# Mutating a minibinder against a putative quinol monooxygenase

The target was a putative quinol monooxygenase from Gammaproteobacteria.

Target sequence: MIDIVAFIQPKPEKFAHCRRLITEILAPTLLEEGCKRFELFTENNNTLVLVETFESQEALDFHYNQDYVKSVFAEYEFALEKEPEIHKLLRVNDDSKH

Starting minibinder sequence: RSFLELFEDRLPRITGVREGGEVSETVQVEGDEYVSVYHAKRNGKDRYVFLYMRENPDGDLNLVHRAVANVPPSQLPAEINAFEAEVRAL

Structure prediction before any mutation:
Amino acid sequence: MIDIVAFIQPKPEKFAHCRRLITEILAPTLLEEGCKRFELFTENNNTLVLVETFESQEALDFHYNQDYVKSVFAEYEFALEKEPEIHKLLRVNDDSKH
Amino acid sequence: RSFLELFEDRLPRITGVREGGEVSETVQVEGDEYVSVYHAKRNGKDRYVFLYMRENPDGDLNLVHRAVANVPPSQLPAEINAFEAEVRAL
Repeated sequence: MIDIVAFIQPKPEKFAHCRRLITEILAPTLLEEGCKRFELFTENNNTLVLVETFESQEALDFHYNQDYVKSVFAEYEFALEKEPEIHKLLRVNDDSKH
Repeated sequence: RSFLELFEDRLPRITGVREGGEVSETVQVEGDEYVSVYHAKRNGKDRYVFLYMRENPDGDLNLVHRAVANVPPSQLPAEINAFEAEVRAL
């Protein structure tokens, strides 16, 4: 399992645009066999936060190679205040043993 | 009206996906509430995504609840009913 948190900070005038773009990829991403979690949140009205889980590195690579994902990253080049912050996480307590 | 009743006329299109294909249908449940069902078939396996969304006053759709099911098309009606039960319990 690969767990990710991504912080995306759009320019103020691009926030709704970026929120819409990411919302539009929720279903295609959740349809990926290797996607276990893909959820969008906001923070402080200026940051979009994705919480993601993929079953393997191969599943994550598949996700990044999809045209719908590449299109969103292409928009980021001009829509964000700064580059996306993407962090791989380690689980503190692994409840998957249940 | 139940979710299944709202989707009844759309079930043939939702379940008729060929290998490598995908389809979606969206219905308005009531007022600002929307439900979408997505189906993809890959490697002979069926996968469904269910979205429950609400439109806020500025027109944006907000995802409120989602579910995923890896079931054959014959089980889609049962999964729609199960999804409605989850939504009603929110």

Every structure and binding effect described here was computed, and none was measured.

## Round 1: aspartate in place of His39, leucine in place of Ala40

We began on the binder's second strand, where aspartate in place of His39 and leucine in place of Ala40 together gave a poorer predicted binder. Neither this variant nor the starting design could be placed reliably on the target, so contacts offered no explanation. The start remained the incumbent, our best design so far.

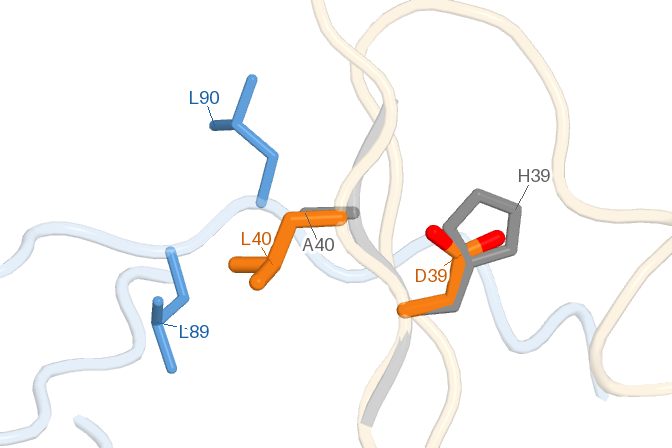
Aspartate in place of His39 and leucine in place of Ala40, with the old binder overlaid on the new pose: old side chains gray, new ones orange, target Leu89 and Leu90 blue. Each close-up shows one of several predicted models, with close polar atoms joined by dashes; the text counts only contacts that most of the models share.

## Round 2: methionine in place of Lys45

With methionine in place of Lys45, the modelled interaction got weaker. This removed a positive charge from the third strand, but with both poses uncertain, no target partner could be assigned to it.

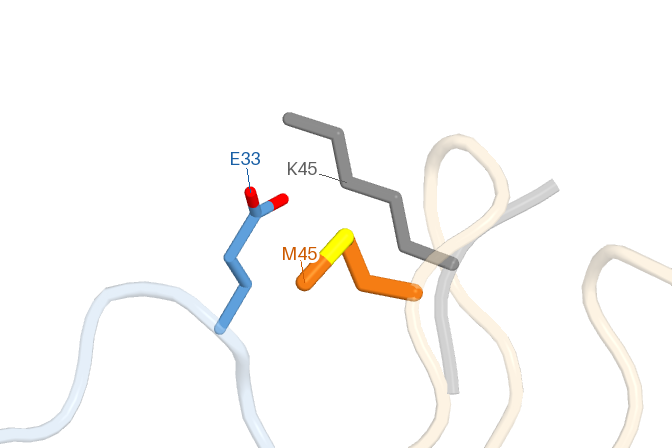
Methionine in place of Lys45, with target Glu33.

## Round 3: phenylalanine in place of Glu22

Phenylalanine in place of Glu22 was predicted to weaken binding. An aromatic ring replaced an acid on the first strand, and the binder still had no dependable position.

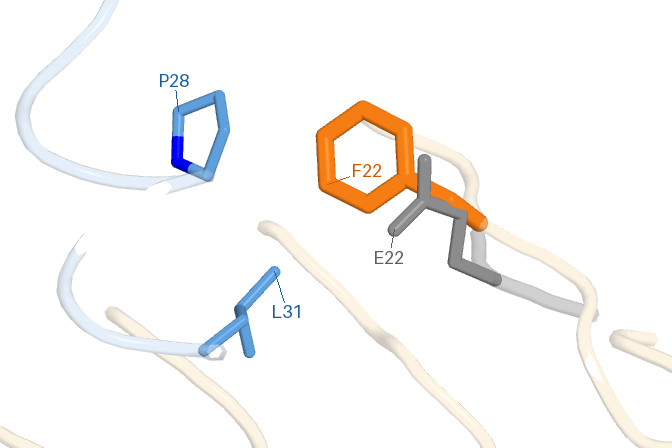
Phenylalanine in place of Glu22, with target Pro28 and Leu31.

## Round 4: phenylalanine in place of Leu63

On the fourth strand, phenylalanine in place of Leu63 made a poorer predicted binder. The side chain grew while staying hydrophobic, but the complex was too uncertain to show whether bulk was the trouble.

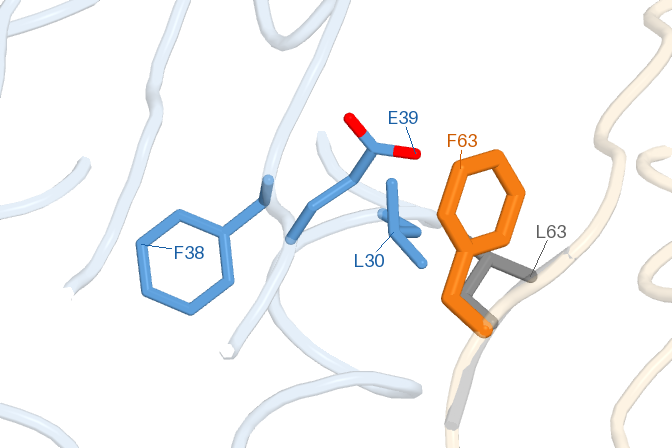
Phenylalanine in place of Leu63, with target Leu30, Phe38 and Glu39 and the old binder overlaid on the new pose.

## Round 5: tryptophan in place of Arg47

Next came tryptophan in place of Arg47, and the modelled interaction weakened. The third strand traded a flexible, charged side chain for a large ring system, again without a trustworthy pose to interpret.

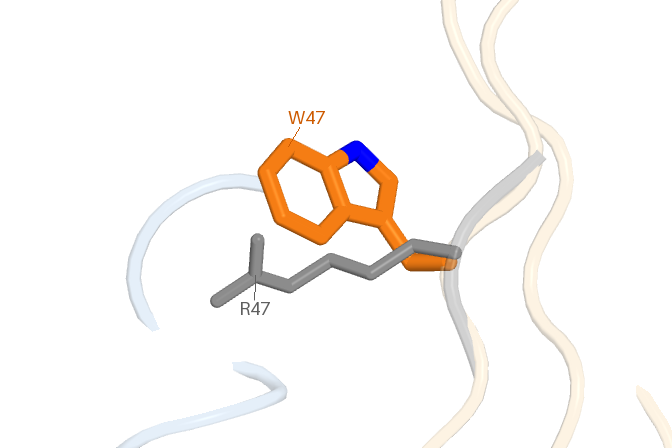
Tryptophan in place of Arg47, with the old binder overlaid on the new pose and no target residue near enough to draw.

## Round 6: tryptophan in place of Asn43

Tryptophan in place of Asn43, in a binder loop, was predicted to weaken binding. How the two proteins met remained unresolved, and so did the reason.

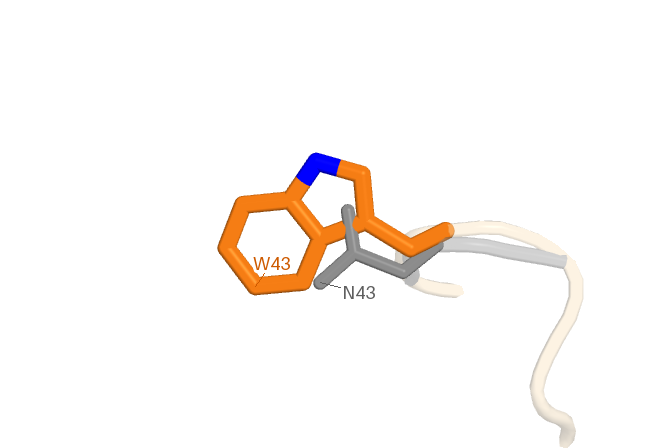
Tryptophan in place of Asn43, with the old binder superimposed on the new pose and no target residue in drawing range.

## Round 7: valine in place of Arg47

The variant with valine in place of Arg47 was a poorer predicted binder. A small hydrophobic side chain had now lost here, as had a large one, and neither gave a well-defined complex.

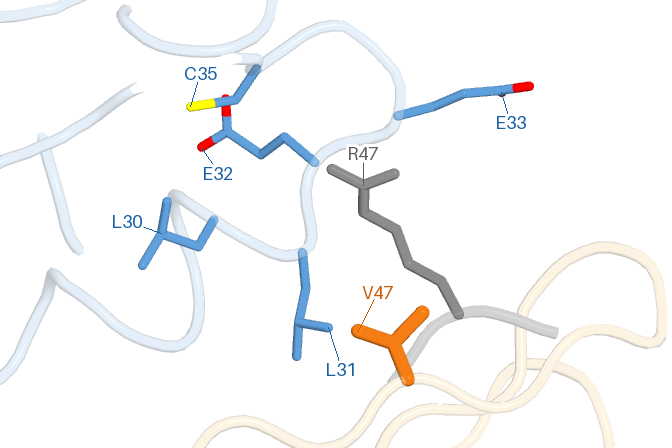
Valine in place of Arg47, with target Leu30, Leu31, Glu32, Glu33 and Cys35.

## Round 8: alanine in place of Arg42

Alanine in place of Arg42 weakened the modelled interaction. Cutting this second-strand side chain back to a methyl group left the binder's placement in doubt, and the starting design was still the incumbent.

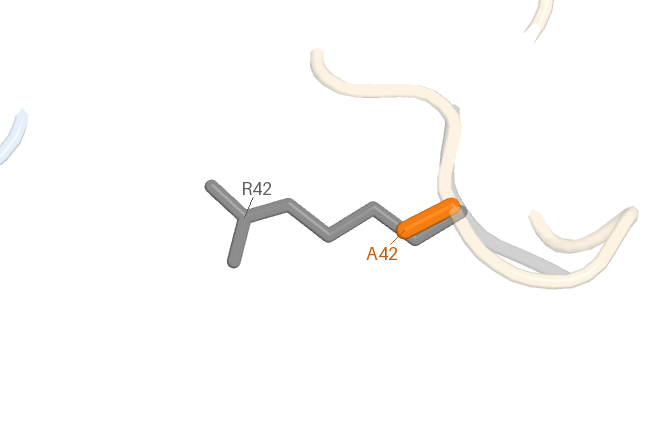
Alanine in place of Arg42, with the old binder overlaid on the new pose and no target residue close enough to show.

## Round 9: glutamine in place of Arg66

Glutamine in place of Arg66 gave a far better predicted binder, which became the incumbent. Now we had a credible pose. From the fourth strand, Gln66 packed against target Leu30 and Glu39 and hydrogen-bonded to the backbone of target Phe38.

Why might glutamine have suited this spot, where a target helix met a strand? Its methylene groups can rest against a leucine while its neutral amide pairs with a backbone. Arginine can donate hydrogen bonds too, but may have been too long for that arrangement.

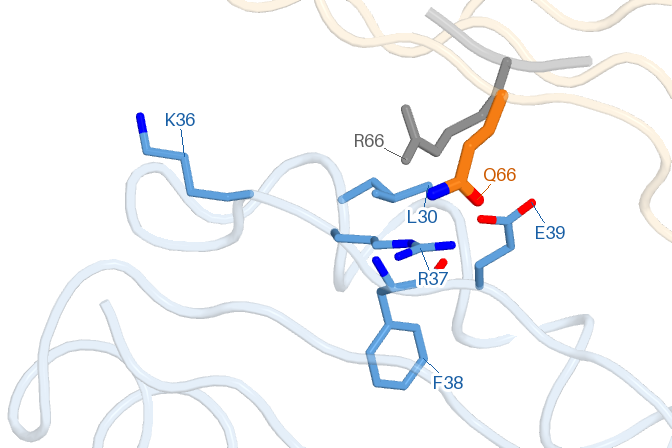
Glutamine in place of Arg66, with target Leu30, Phe38 and Glu39 among the residues drawn.

## Round 10: asparagine in place of Gln66

Asparagine in place of Gln66 was predicted to weaken binding. It still touched target Leu30, but lost the contact with Glu39 and the hydrogen bond to Phe38. The same amide, on a side chain one methylene shorter, apparently could not reach. Glutamine stayed.

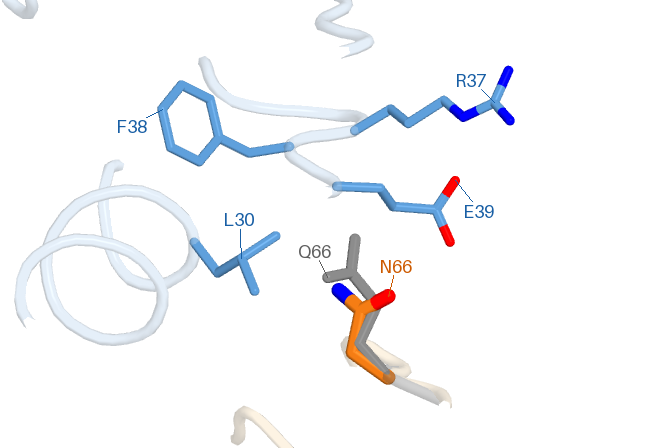
Asparagine in place of Gln66, with target Leu30, Arg37, Phe38 and Glu39.

## Round 11: histidine in place of Tyr38, aspartate in place of Asn62

With histidine in place of Tyr38 and aspartate in place of Asn62, the modelled interaction got much stronger, and both were carried forward.

On the second strand, His38 lay against target Ala27 and Leu31, as tyrosine had. On the fourth, Asn62 had hydrogen-bonded to target Arg19, whereas Asp62 packed against it and formed a salt bridge. Meanwhile, binder Asp60 gave up its own bridge to Arg19 and settled against target Arg20. The new charge pairing was a plausible cause of the gain, but neither mutation was tested alone.

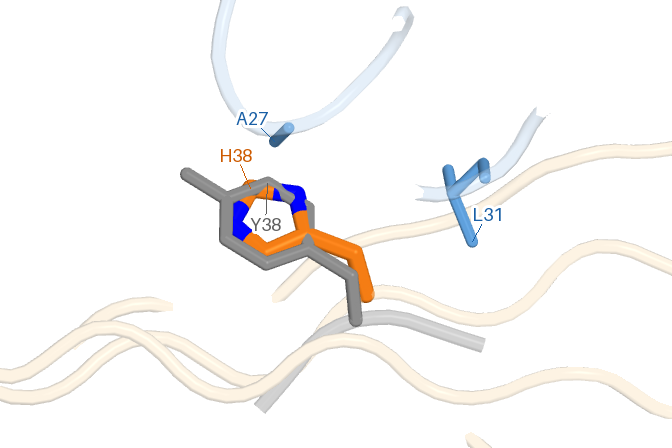
Histidine in place of Tyr38, with target Ala27 and Leu31.

## Round 12: histidine in place of Asp62

Histidine in place of Asp62 produced a poorer predicted binder. The packing and salt bridge with target Arg19 disappeared, and histidine found no lasting contact of its own. That suggested a preference for negative charge opposite this arginine, and Asp62 was kept.

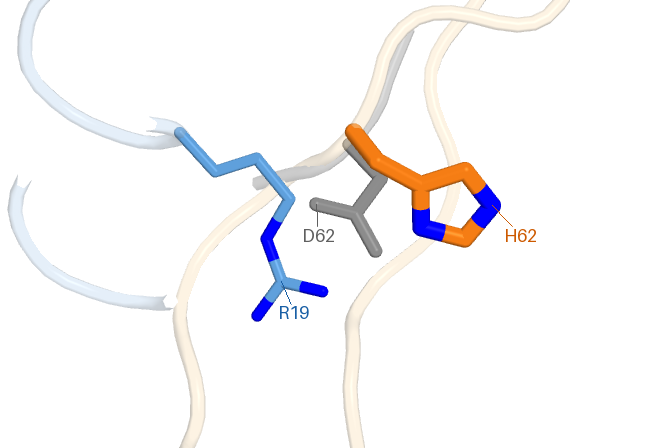
Histidine in place of Asp62, with target Arg19.

## Round 13: threonine in place of Asn56

Threonine in place of Asn56 was predicted to weaken binding greatly. Either side chain only grazed target Arg19 from the third strand, but in the adjoining binder loop, Asp58 lost its salt bridge to that arginine. Threonine branches close to the backbone and may have shifted the loop. The incumbent held.

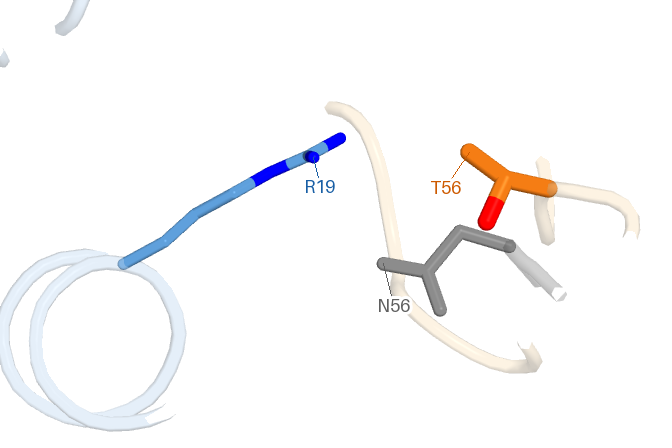
Threonine in place of Asn56, with target Arg19.

## Round 14: leucine in place of Asp60

Leucine in place of Asp60, on the fourth strand, made a much poorer predicted binder. In the incumbent, Asp60 had both packed against target Arg20 and formed a salt bridge with it. Leucine leaned instead on target Ala16 and Arg19, and binder Asp58 lost its bridge to Arg19. The new packing seemed a poor exchange for those charge pairs.

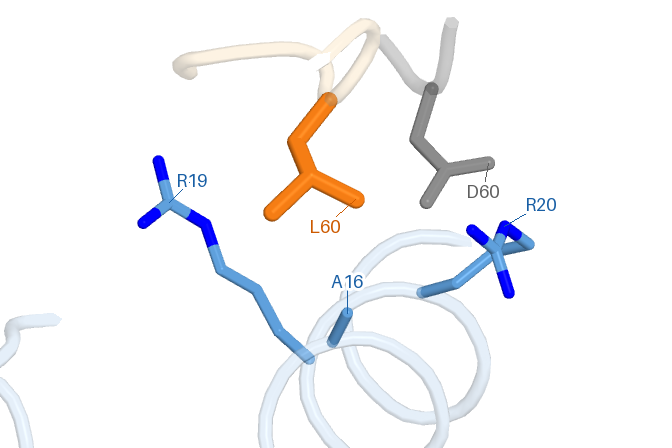
Leucine in place of Asp60, with target Ala16, Arg19 and Arg20.

## Round 15: arginine in place of His39, histidine in place of Asp60

Arginine in place of His39 came with histidine in place of Asp60, and the modelled interaction got weaker. Binder position 39 merely brushed target Leu31 either way. His60 stayed against target Arg20 but formed no salt bridge. This fitted a preference for an acid at 60, although the two effects could not be separated. Neither mutation was kept.

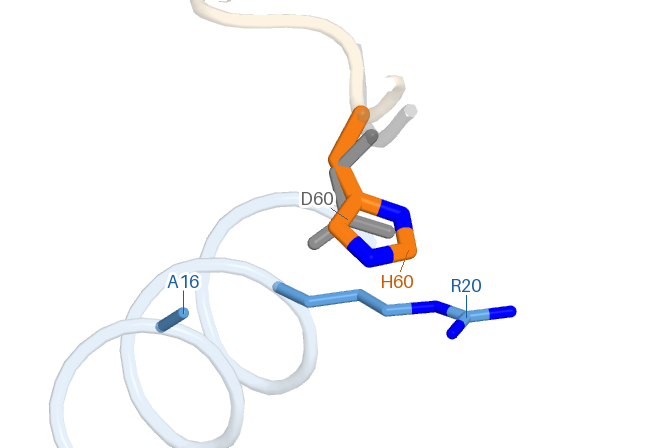
Histidine in place of Asp60, with target Ala16 and Arg20.

## Round 16: leucine in place of Arg47

With leucine in place of Arg47, the modelled interaction became far weaker. The incumbent's Arg47 had hydrogen-bonded to the backbone of target Leu30 and Cys35 while lying along Leu31, Glu32 and Glu33. With leucine, the binder no longer had a reliable pose.

Here a target helix ended in a loop, and such places often expose backbone carbonyls. Arginine can donate hydrogen bonds to several at once, whereas leucine's side chain cannot donate any, which probably explained the loss.

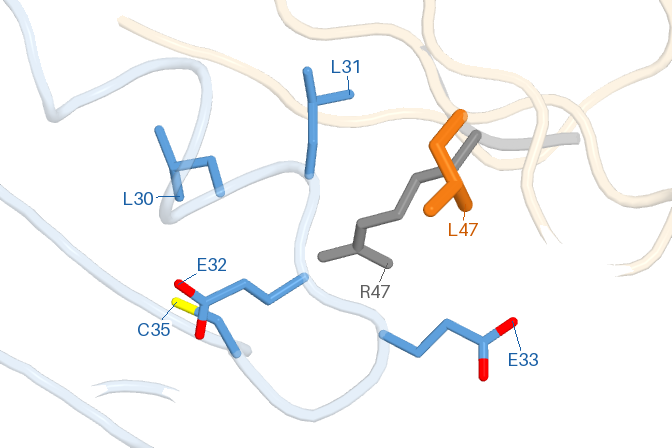
Leucine in place of Arg47, with target Leu30, Leu31, Glu32, Glu33 and Cys35.

## Round 17: isoleucine in place of Val68

Isoleucine in place of Val68 left predicted binding essentially unchanged. Both packed against target Leu30 from the fourth strand, and the larger isoleucine also reached target Lys36. That extra contact brought no evident benefit, so valine remained.

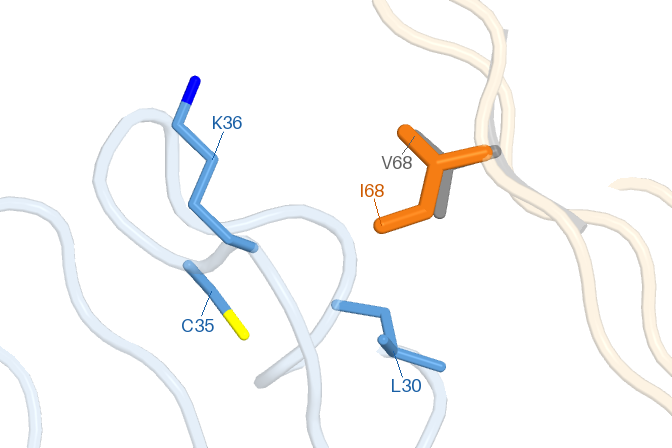
Isoleucine in place of Val68, with target Leu30, Cys35 and Lys36.

## Round 18: valine in place of Leu63

Valine in place of Leu63 was predicted to strengthen binding, and this variant became the incumbent. Both side chains rested on target Leu26, so the contacts alone did not explain the gain. Perhaps valine, compact and well suited to strands, sat more comfortably against the helix. That would agree with the loss for bulky phenylalanine here, though that came in a design with no dependable pose.

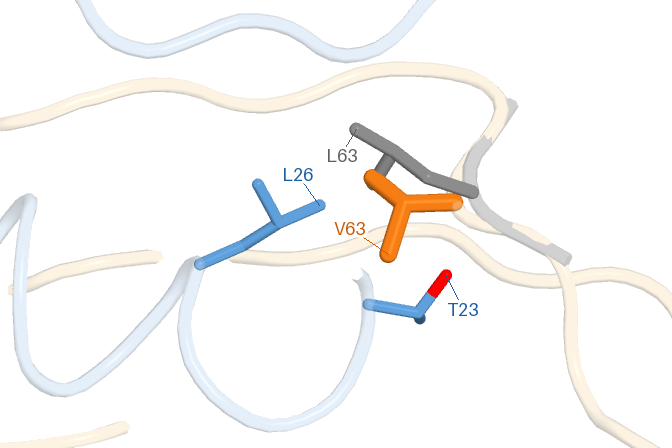
Valine in place of Leu63, with target Thr23 and Leu26.

## Round 19: phenylalanine in place of Leu61 and of Gln66

Phenylalanine in place of both Leu61 and Gln66 yielded a poorer predicted binder, and the pair was dropped. On the fourth strand, position 61 hardly met target Thr23 before or after. Phe66 kept the packing against target Leu30 and Glu39 but lost the hydrogen bond to Phe38.

Elsewhere, binder Val49 parted from target Ala27, binder Val68 from target Leu30, and binder Asp58 lost its salt bridge to target Arg19. The rings may have nudged the sheet out of position, but neither could be blamed alone.

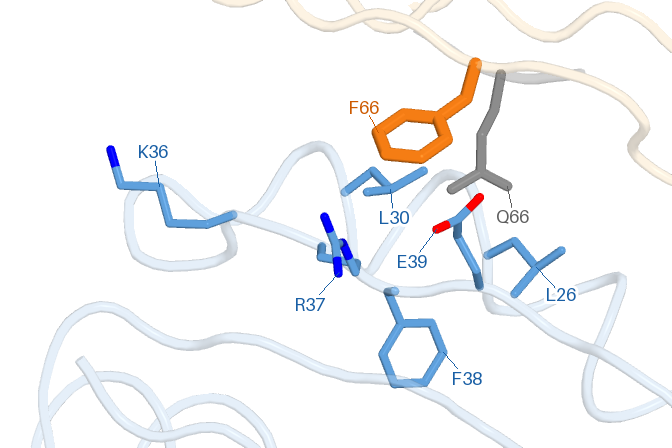
Phenylalanine in place of Gln66, with target Leu26, Leu30, Phe38 and Glu39 among the residues drawn.

## The final design: His38, Asp62, Val63 and Gln66

The best design overall came from round 18 and was a far better predicted binder than the start, with a confidently modelled interface. It carried histidine in place of Tyr38, aspartate in place of Asn62, valine in place of Leu63 and glutamine in place of Arg66.

Final sequence: RSFLELFEDRLPRITGVREGGEVSETVQVEGDEYVSVHHAKRNGKDRYVFLYMRENPDGDLDVVHQAVANVPPSQLPAEINAFEAEVRAL

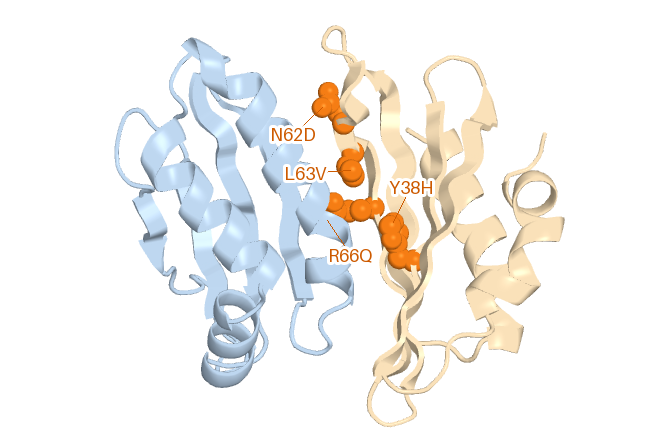
The whole final complex, with the target pale blue, the binder pale orange and the side chains that differ from the start as orange spheres.

So what did this target want? The predictions favored a sheet of modestly sized side chains laid against a hydrophobic stretch of target helix. Binder Val63 met target Leu26, while His38, Ala40, Val49 and Val68 between them covered target Ala27, Leu30 and Leu31. Extra bulk did not pay: valine beat leucine at 63 and matched isoleucine at 68.

They also favored polar side chains able to reach the target's backbone: glutamine at binder position 66 for Phe38, and arginine at 47, which in the final model hydrogen-bonded to Leu30, Leu31, Glu32 and Cys35. Complementary charges completed the interface. Binder Asp58 and Asp62 paired with target Arg19, and binder Lys45 with target Glu33. Aspartate was also preferred at 60, against target Arg20, although the final model showed only packing there.

The changes to avoid, by these predictions, were shortening or removing the amide side chain at 66, putting a hydrophobic residue at 47, giving up the acids at 60 and 62, and placing threonine at 56, where a residue that scarcely met the target still appeared to support a neighboring salt bridge.